Target, a RidA family protein from Paracoccaceae: MKDRIFSGSPAEDFAGFAKAVIDGPVIHVSGSLGPDADGTFPDSVEAQLENALASVSGALEQAGASLADVKTVRVYITEAGFAKGVAQVLKTHFDAVRPTNTLLVCQLPAPGAKVEIEVSASRR

Starting binder, a 116-residue nanobody (VHH): QLQLVESGGGLVQAGGSMRLSCAASGSDDDTLRGWHRQAPGKQRELVAAIYLKDTKYDDSVKGRFTISRDNTKNTVYLQMNSLKVEDTAVYYCARAFSVFNSDFYWGQGTQVTVSS

The two are predicted to dock like this:
């Protein structure tokens, strides 16, 4: 599938999804968590979100895009108190881009995960 | 490394057998685990995966390789039988953070070399 980008995770084959989908100019990126390369989660929500954005940026780069092309952002955090740290990180990356944003407080499926981010982008 | 420790690789003659092991150092109930391999000059590919009691295999290894897990040891195994020269690769153990999420991590890899 040439319009699909895969991370190579066994989950993608097991549950039938891709890291990103290219749909004409639109790029849809699956939710990303923020572990370090050794599989542990950093303690701060900010460090986790930086890691997740790096993952998103990598998927967008494979699609010929960048964070500058992001149009929508959804952020999922496990505690309401993390919202300020999320805002600080998002401002650093998106102040010049100004995508839409939705933030929800909910459980995440991995122990130690504090944040997950889902984006769509449009390359024109 | 506190997350994944791989062992069992080495040199084996074609037609032979080998078992790889991947121990997780933390609690590892029925998480999604997998084995991937990377042959010289090729991209890393999924070989086998296990989630709960369900297994999945790449077609090139069906009938020859078996993935299994021992939850009491937090360990996943890859039993490789009827090995072929084409099976020569670095084999990586992988653990997904969720069955619904693309994030995952690897062990360091173990070399399997199949000689003719």
């Amino acid at each position: 599938m040439k319009d699909r980008i895969f991370s190579g995770s066994p989950a993608e084959d097991f549950a039938g999804f891709a890291k990103a989908v290219i749909d004409g100019p639109v790029i849809h990126v699956s939710g990303s968590l923020g572990p370090d390369a050794d599989g542990t989660f950093p303690d701060s929500v900010e460090a986790q979100l930086e890691n997740a954005l790096a993952s998103v940026s990598g998927a967008l780069e494979q699609a010929g895009a960048s964070l500058a092309d992001v149009k929508t952002v959804r952020v999922y955090i496990t505690e309401a108190g993390f919202a300020k740290g999320v805002a600080q990180v998002l401002k650093t990356h998106f102040d010049a881009v100004r995508p839409t944003n939705t933030l929800l407080v909910c459980q995440l499926p991995a122990p130690g995960a504090k944040v997950e981010i889902e984006v769509s982008a449009s390359r024109r | 490394q506190l997350q994944l420790v791989e062992s069992g690789g080495g040199l084996v003659q074609a037609g032979g057998s080998m078992r790889l092991s991947c121990a997780a150092s933390g609690s590892d109930d029925d998480t999604l685990r997998g084995w991937h391999r990377q042959a010289p000059g090729k991209q890393r590919e999924l070989v086998a995966a296990i989630y709960l009691k369900d297994t999945k295999y790449d077609d090139s290894v069906k009938g020859r390789f078996t993935i299994s897990r021992d939850n009491t040891k937090n360990t996943v195994y890859l039993q490789m039988n009827s090995l072929k020269v084409e099976d020569t690769a670095v084999y990586y153990c992988a653990r997904a953070f969720s069955v619904f999420n693309s994030d995952f991590y690897w062990g360091q890899g173990t070399q399997v070399t199949v000689s003719s």

The site centred on a short target helix, Pro10 to Ala15, and nearby loops. Binder Leu32 lay against the helix, CDR2 gathered around target Phe14, and CDR3 spread across the loops carrying target Ser7, Leu33, Phe41 and Pro109. Numbering is sequential along each chain, with no antibody scheme. All structures and outcomes here were computed by a prediction model, not measured, and real binding may differ.

The first candidate combined Ser98 to Trp, Val99 to Thr and Asp103 to Phe. With these in place, the binder was predicted to bind worse than the starting design, which remained the incumbent. The original residues touched target Pro109, Phe14 and Leu33, respectively, with Asp103 hydrogen bonding to the Leu33 backbone. A Phe side chain cannot make that bond, but no reliable pose emerged to show which mutation mattered.

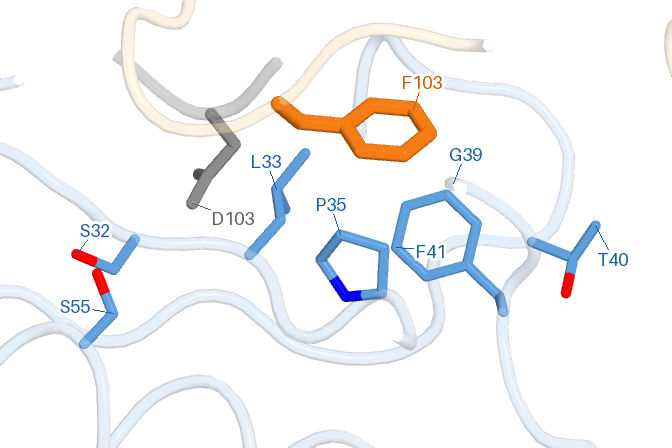
Asp103 to Phe, with the old side chain gray, the new one orange, and target residues including Leu33, Pro35 and Phe41 blue. Throughout, dashed lines are the polar contacts of just the one model drawn; a bond that most other predictions lack is treated as absent in the text.

In the variant with Lys56 to Leu and Asn101 to Thr, predicted binding was stronger, and both mutations were kept. Leu56 still touched target Asp13 and added Phe14, a natural partner for a hydrophobic side chain. Thr101 stayed against target Leu33 but traded hydrogen bonds to Gly31 and Glu116 for one from its own backbone to target Ser9. Either mutation could have supplied the gain.

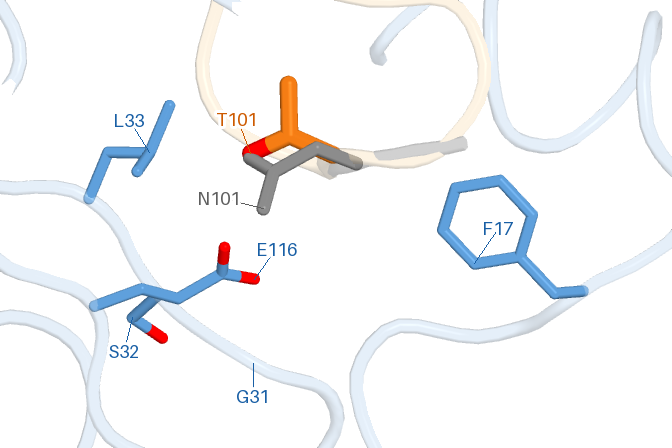
Asn101 to Thr, with target Gly31, Leu33 and Glu116.

Pairing Ala96 to Gln with Asp103 to Leu decreased the modelled affinity. Position 96 only grazed the target either way. Leu103 kept target Pro35 and reached Phe41 but lost the hydrogen bond to Leu33, and the whole binder shifted, making the cause hard to localize.

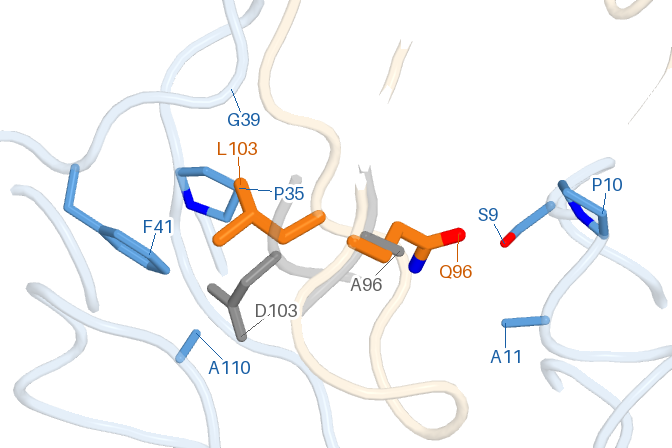
Asp103 to Leu and Ala96 to Gln near target Pro10, Pro35 and Phe41, with the old binder overlaid on the new pose.

With Phe100 to Pro, the binder was expected to bind far worse. Phe100 had rested on target Ala15, and the mutant could not be placed with confidence. Losing the aromatic ring, constraining the CDR3 backbone, or both may have been responsible.

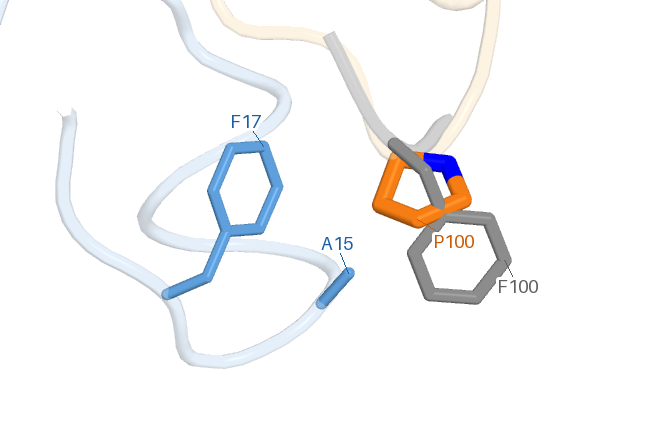
Phe100 to Pro beside target Ala15 and Phe17.

In the Thr101 to Ser variant, computed binding was stronger, making it the incumbent. Serine kept the backbone hydrogen bond to target Ser9 and let go of Leu33, while binder His36 gained contact with target Pro10 and binder Phe100 with target Phe17. Removing a methyl group may have let the loop settle more comfortably.

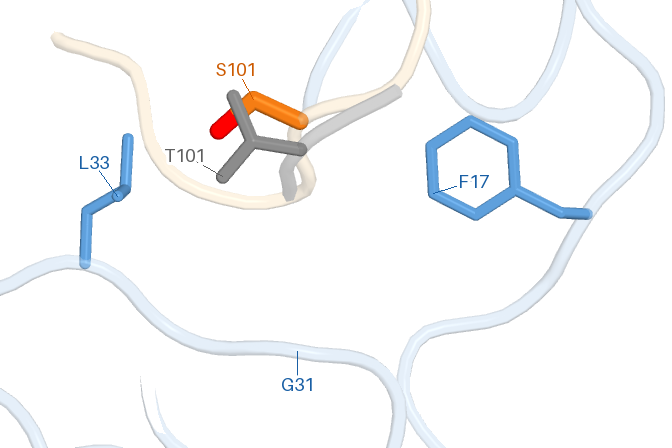
Thr101 to Ser, with target Phe17, Gly31 and Leu33.

Changing Phe104 to Val increased the predicted affinity and was carried forward. The ring had spanned target Ser7 through Pro10, whereas valine touched only Ser9. Elsewhere, binder Leu2 gained a backbone-to-backbone hydrogen bond with target Asp38 and contact with Gly39, and binder Tyr105 also reached Asp38. The smaller residue perhaps allowed a closer approach to that loop.

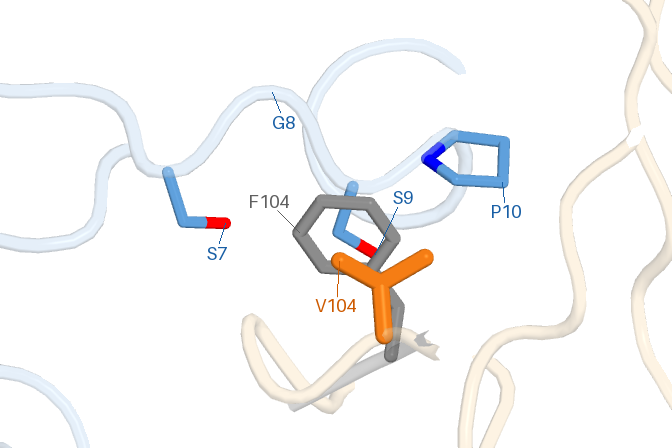
Phe104 to Val along target Ser7 through Pro10.

With Leu32 to His, Val99 to Ser and Asp103 to Ile, the candidate was predicted to bind far worse, and it had no dependable pose. Two hydrophobic residues touching target Phe14 had become polar, and the side chain bonding to target Leu33 had become nonpolar. Any of these could have hurt.

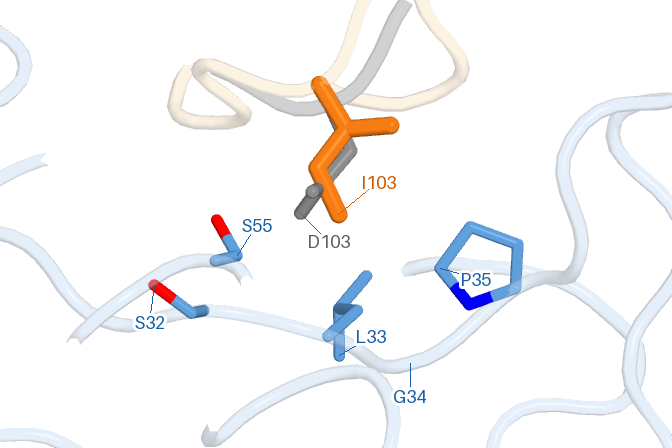
Asp103 to Ile near target Ser32, Leu33 and Pro35.

In the variant carrying Val99 to Phe and Ser101 to Met, modelled binding was far weaker than in the incumbent. Phe99 added target Ala15 to its Phe14 contact, and Met101 reached target Ser32, Leu33, Pro109 and Glu116. However, the hydrogen bonds from position 101 to target Ser9 and from binder Leu2 to target Asp38 disappeared. The extra bulk seemingly displaced more useful interactions than it supplied.

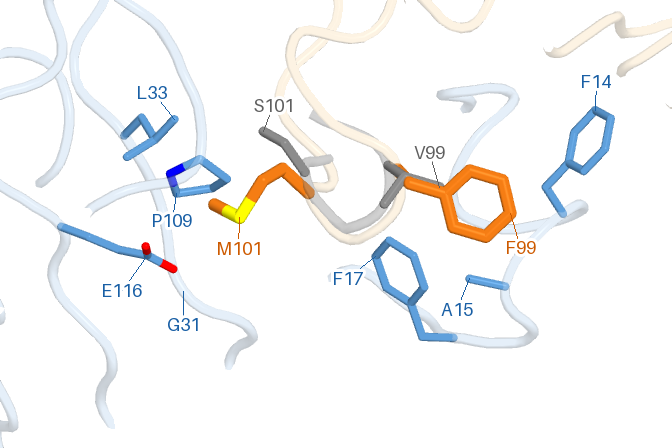
Ser101 to Met and Val99 to Phe, with target Phe14, Ala15, Leu33 and Pro109.

Together, Leu56 to Pro, Ser102 to Asn and Tyr105 to Val lowered the expected affinity. Asn102 preserved the hydrogen bonds to target Ser7 and Glu12 and added packing. But Pro56 left target Asp13 and scarcely reached Phe14, while Val105 left target Asp38 and only brushed Gly39. Those losses plausibly outweighed any benefit.

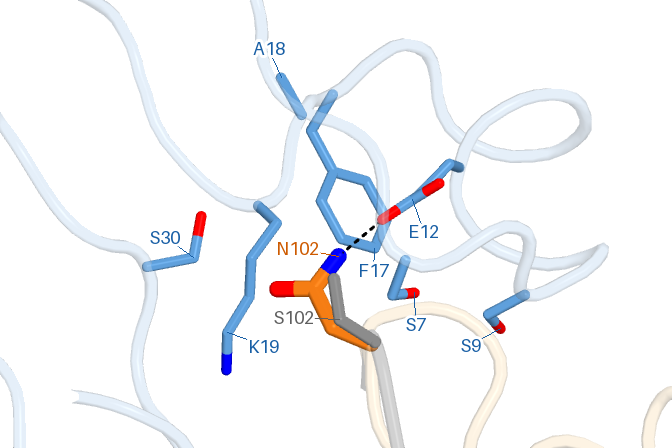
Ser102 to Asn among target Ser7, Glu12, Phe17 and Lys19.

With Tyr51 to Asn and Leu56 to Ile in place, the binder was computed to bind far worse. Both positions still touched target Phe14, and Ile56 retained target Asp13, so the contacts did not explain the drop. Loss of aromatic packing from Tyr51 was one possibility, but that mutation was never tested alone.

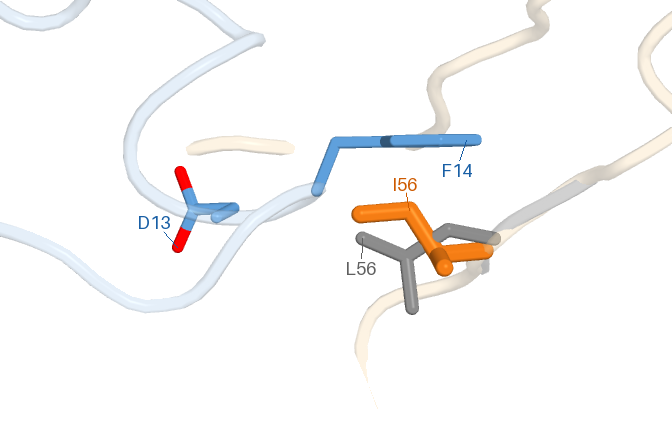
Leu56 to Ile beside target Asp13 and Phe14.

For Gly34 to Met with Ala96 to Tyr, predicted binding was far weaker, and no trustworthy pose was found. Both small residues had sat just within reach of target Pro10. Their faint contact may have meant a tight space with no room for large side chains.

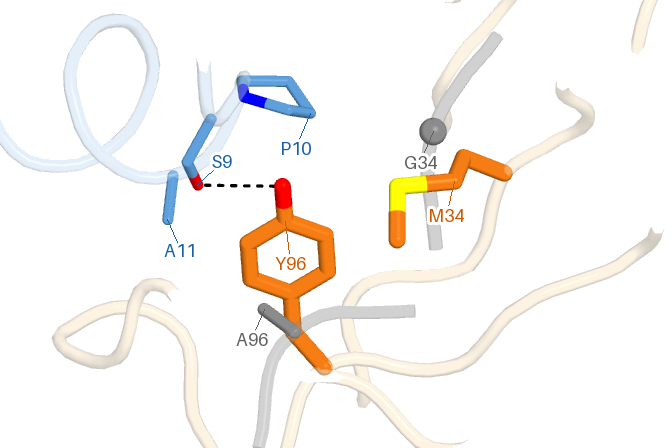
Ala96 to Tyr and Gly34 to Met around target Ser9, Pro10 and Ala11.

The combination of Asp54 to Val, Val99 to Pro and Ser102 to Thr raised the modelled affinity, and all three entered the incumbent. Positions 54 and 99 stayed on target Phe14. Thr102 kept its backbone bond to target Ser7, switched its other hydrogen bond from Glu12 to Lys19, and added contact with Phe17. Binder Arg95 now bonded to the target Gly39 backbone, and binder Asp103 exchanged its bond to target Leu33 for a backbone bond to Ser9. This suggested that CDR3 had resettled, perhaps stiffened by proline, though no single mutation could be credited.

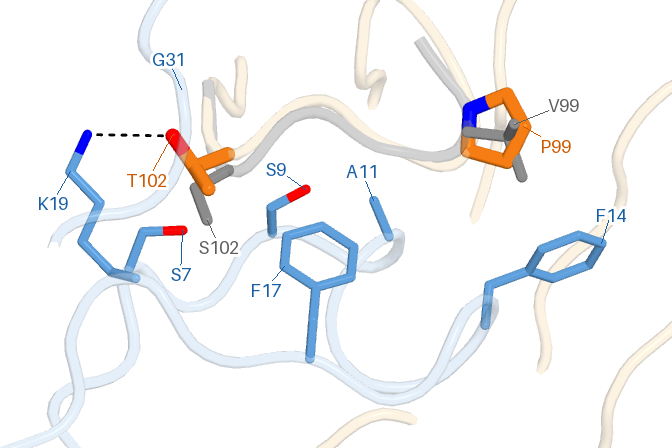
Ser102 to Thr and Val99 to Pro, with target Ser7, Phe14, Phe17 and Lys19.

With Asp103 to Glu, the binder was expected to bind about as well, so Asp stayed. The longer side chain lay against target Ser32, Leu33 and Pro35 and bonded to the Leu33 backbone, but the bond to Ser9 was lost, apparently an even trade.

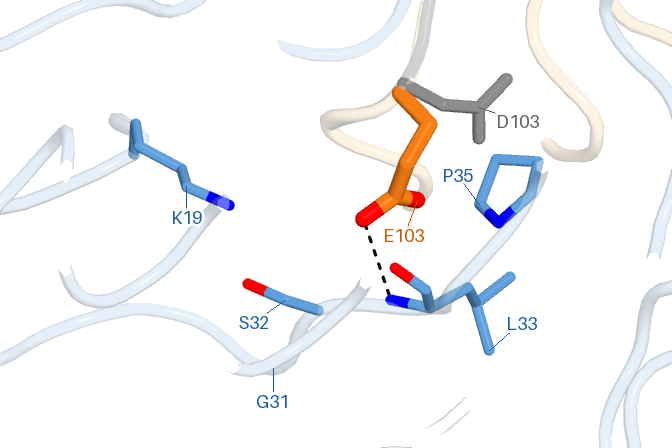
Asp103 to Glu near target Ser32, Leu33 and Pro35.

In the Ser98 to Asp variant, computed binding was about as strong as in the incumbent, which was retained. Either residue touched target Pro109, so the charge seemed tolerated. New packing elsewhere came with the loss of the bond between binder Asp103 and target Ser9.

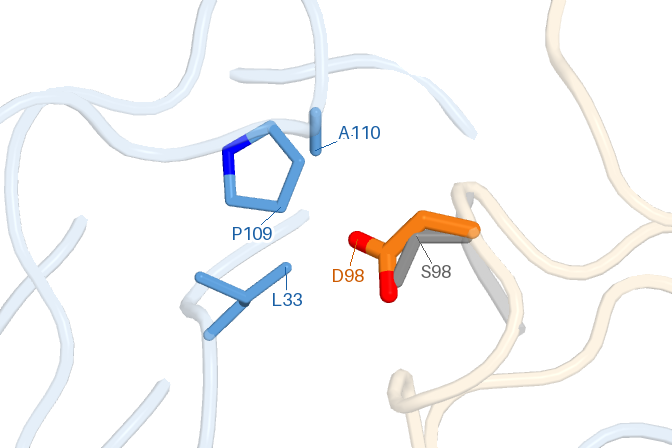
Ser98 to Asp, with target Leu33, Pro109 and Ala110.

Reverting Val54 to Asp left the predicted affinity essentially unchanged, and Val remained. Aspartate made only glancing contact with target Phe14, so valine's packing there appeared dispensable. The earlier triple mutation therefore probably owed its gain to Pro99, Thr102 or both.

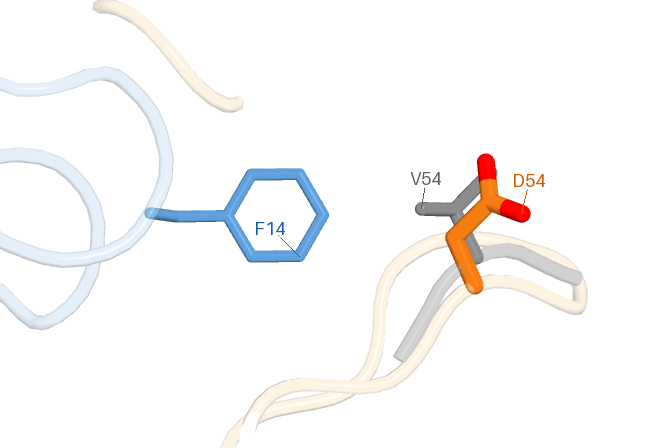
Val54 to Asp beside target Phe14.

With Arg95 to Tyr and Phe97 to Lys, the candidate was modelled to bind worse. Tyr95 lost the bond to the target Gly39 backbone and found no stable partner. Lys97 took over that bond and still touched target Phe41, but gave up Pro35 and Ala110. That nonpolar patch likely suited an aromatic ring better, although the two mutations were not separated.

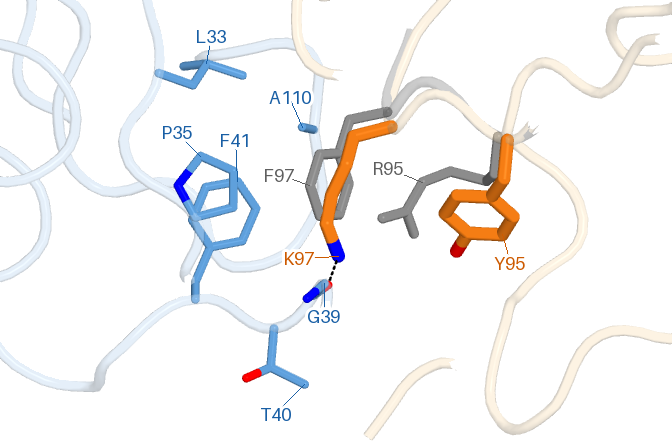
Phe97 to Lys and Arg95 to Tyr, with target Pro35, Gly39, Phe41 and Ala110.

In the variant with Pro99 to Met and Phe100 to Lys, expected binding was far weaker, and the pose was uncertain. The original pair had covered target Phe14 and Ala15. Replacing rings with flexible chains, one of them charged, may have spoiled both loop shape and hydrophobic fit.

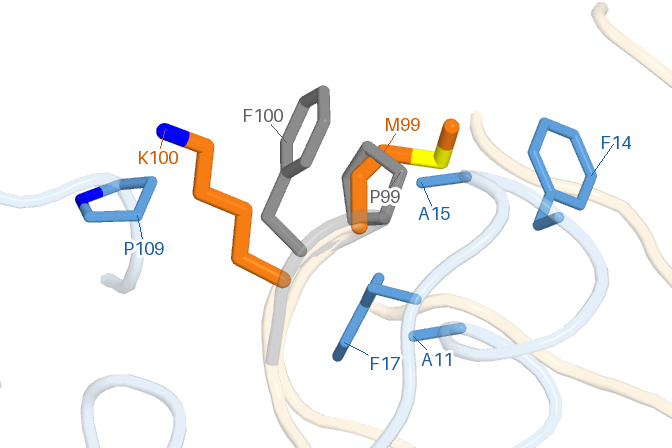
Pro99 to Met and Phe100 to Lys near target Phe14, Ala15 and Phe17.

Changing Leu56 to Phe did not appreciably alter the computed affinity, and Leu was kept. Both touched target Asp13 and Phe14, suggesting that leucine already provided the useful hydrophobic surface.

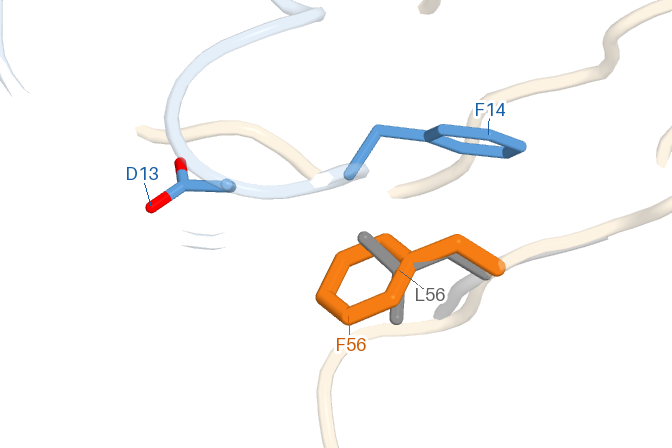
Leu56 to Phe beside target Asp13 and Phe14.

With Leu32 to Asp, the binder was predicted to bind far worse and could not be positioned reliably. Leucine had nestled against target Pro10, Ala11 and Phe14. Burying a carboxylate on that nonpolar face would strip away its water with little compensation, a likely reason for the loss.

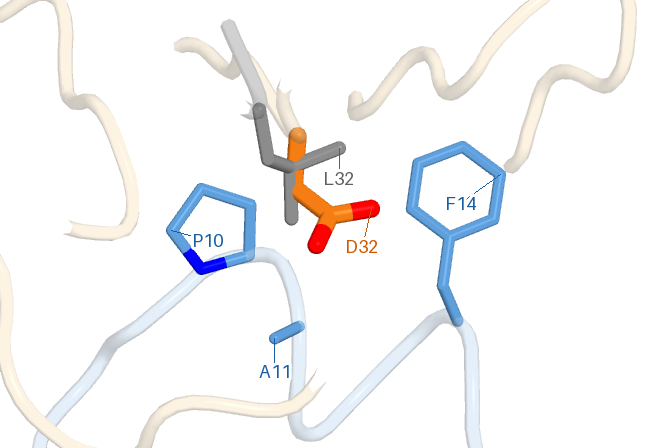
Leu32 to Asp, with target Pro10, Ala11 and Phe14.

The best design overall carried Asp54 to Val, Lys56 to Leu, Val99 to Pro, Asn101 to Ser, Ser102 to Thr and Phe104 to Val. It had a confidently modelled interface and was predicted to bind far better than the starting nanobody.

Its sequence: QLQLVESGGGLVQAGGSMRLSCAASGSDDDTLRGWHRQAPGKQRELVAAIYLKVTLYDDSVKGRFTISRDNTKNTVYLQMNSLKVEDTAVYYCARAFSPFSTDVYWGQGTQVTVSS

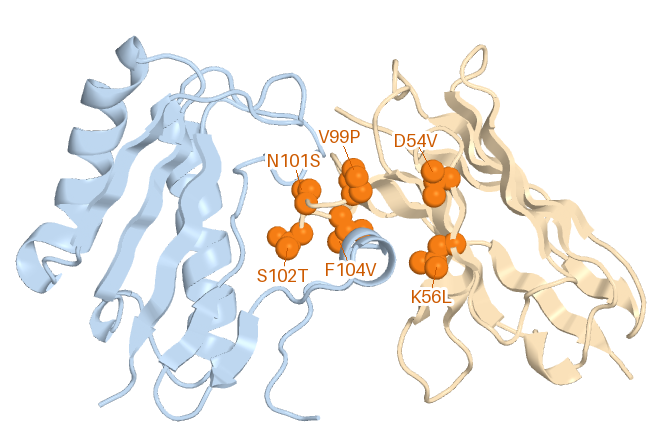
The final complex, with the target pale blue, the binder pale orange and side chains differing from the start as orange spheres.

The predictions favored hydrophobic cover for the target helix, especially Pro10 and Phe14. On the binder, Leu32 and Phe100 had the clearest support from single mutations. Tyr51 and Pro99 on the helix, and Phe97 against target Pro35 and Phe41, were supported only by combined changes. Position 56 accepted Leu or Phe, while 54 and 98 tolerated Asp.

Further along CDR3, the predictions favored compact residues: Ser101 and Thr102, whose backbones bonded to target Ser9 and Ser7, and Val104. Asp and Glu served equally at 103, whereas hydrophobic replacements appeared only in losing combinations. Binder Leu2, Arg95 and Tyr105 held the target loop at Asp38 and Gly39. The predictions argued against a negative charge at 32, replacing Phe100 with Pro, and, less certainly, added bulk at 34, 96, 99 or 101.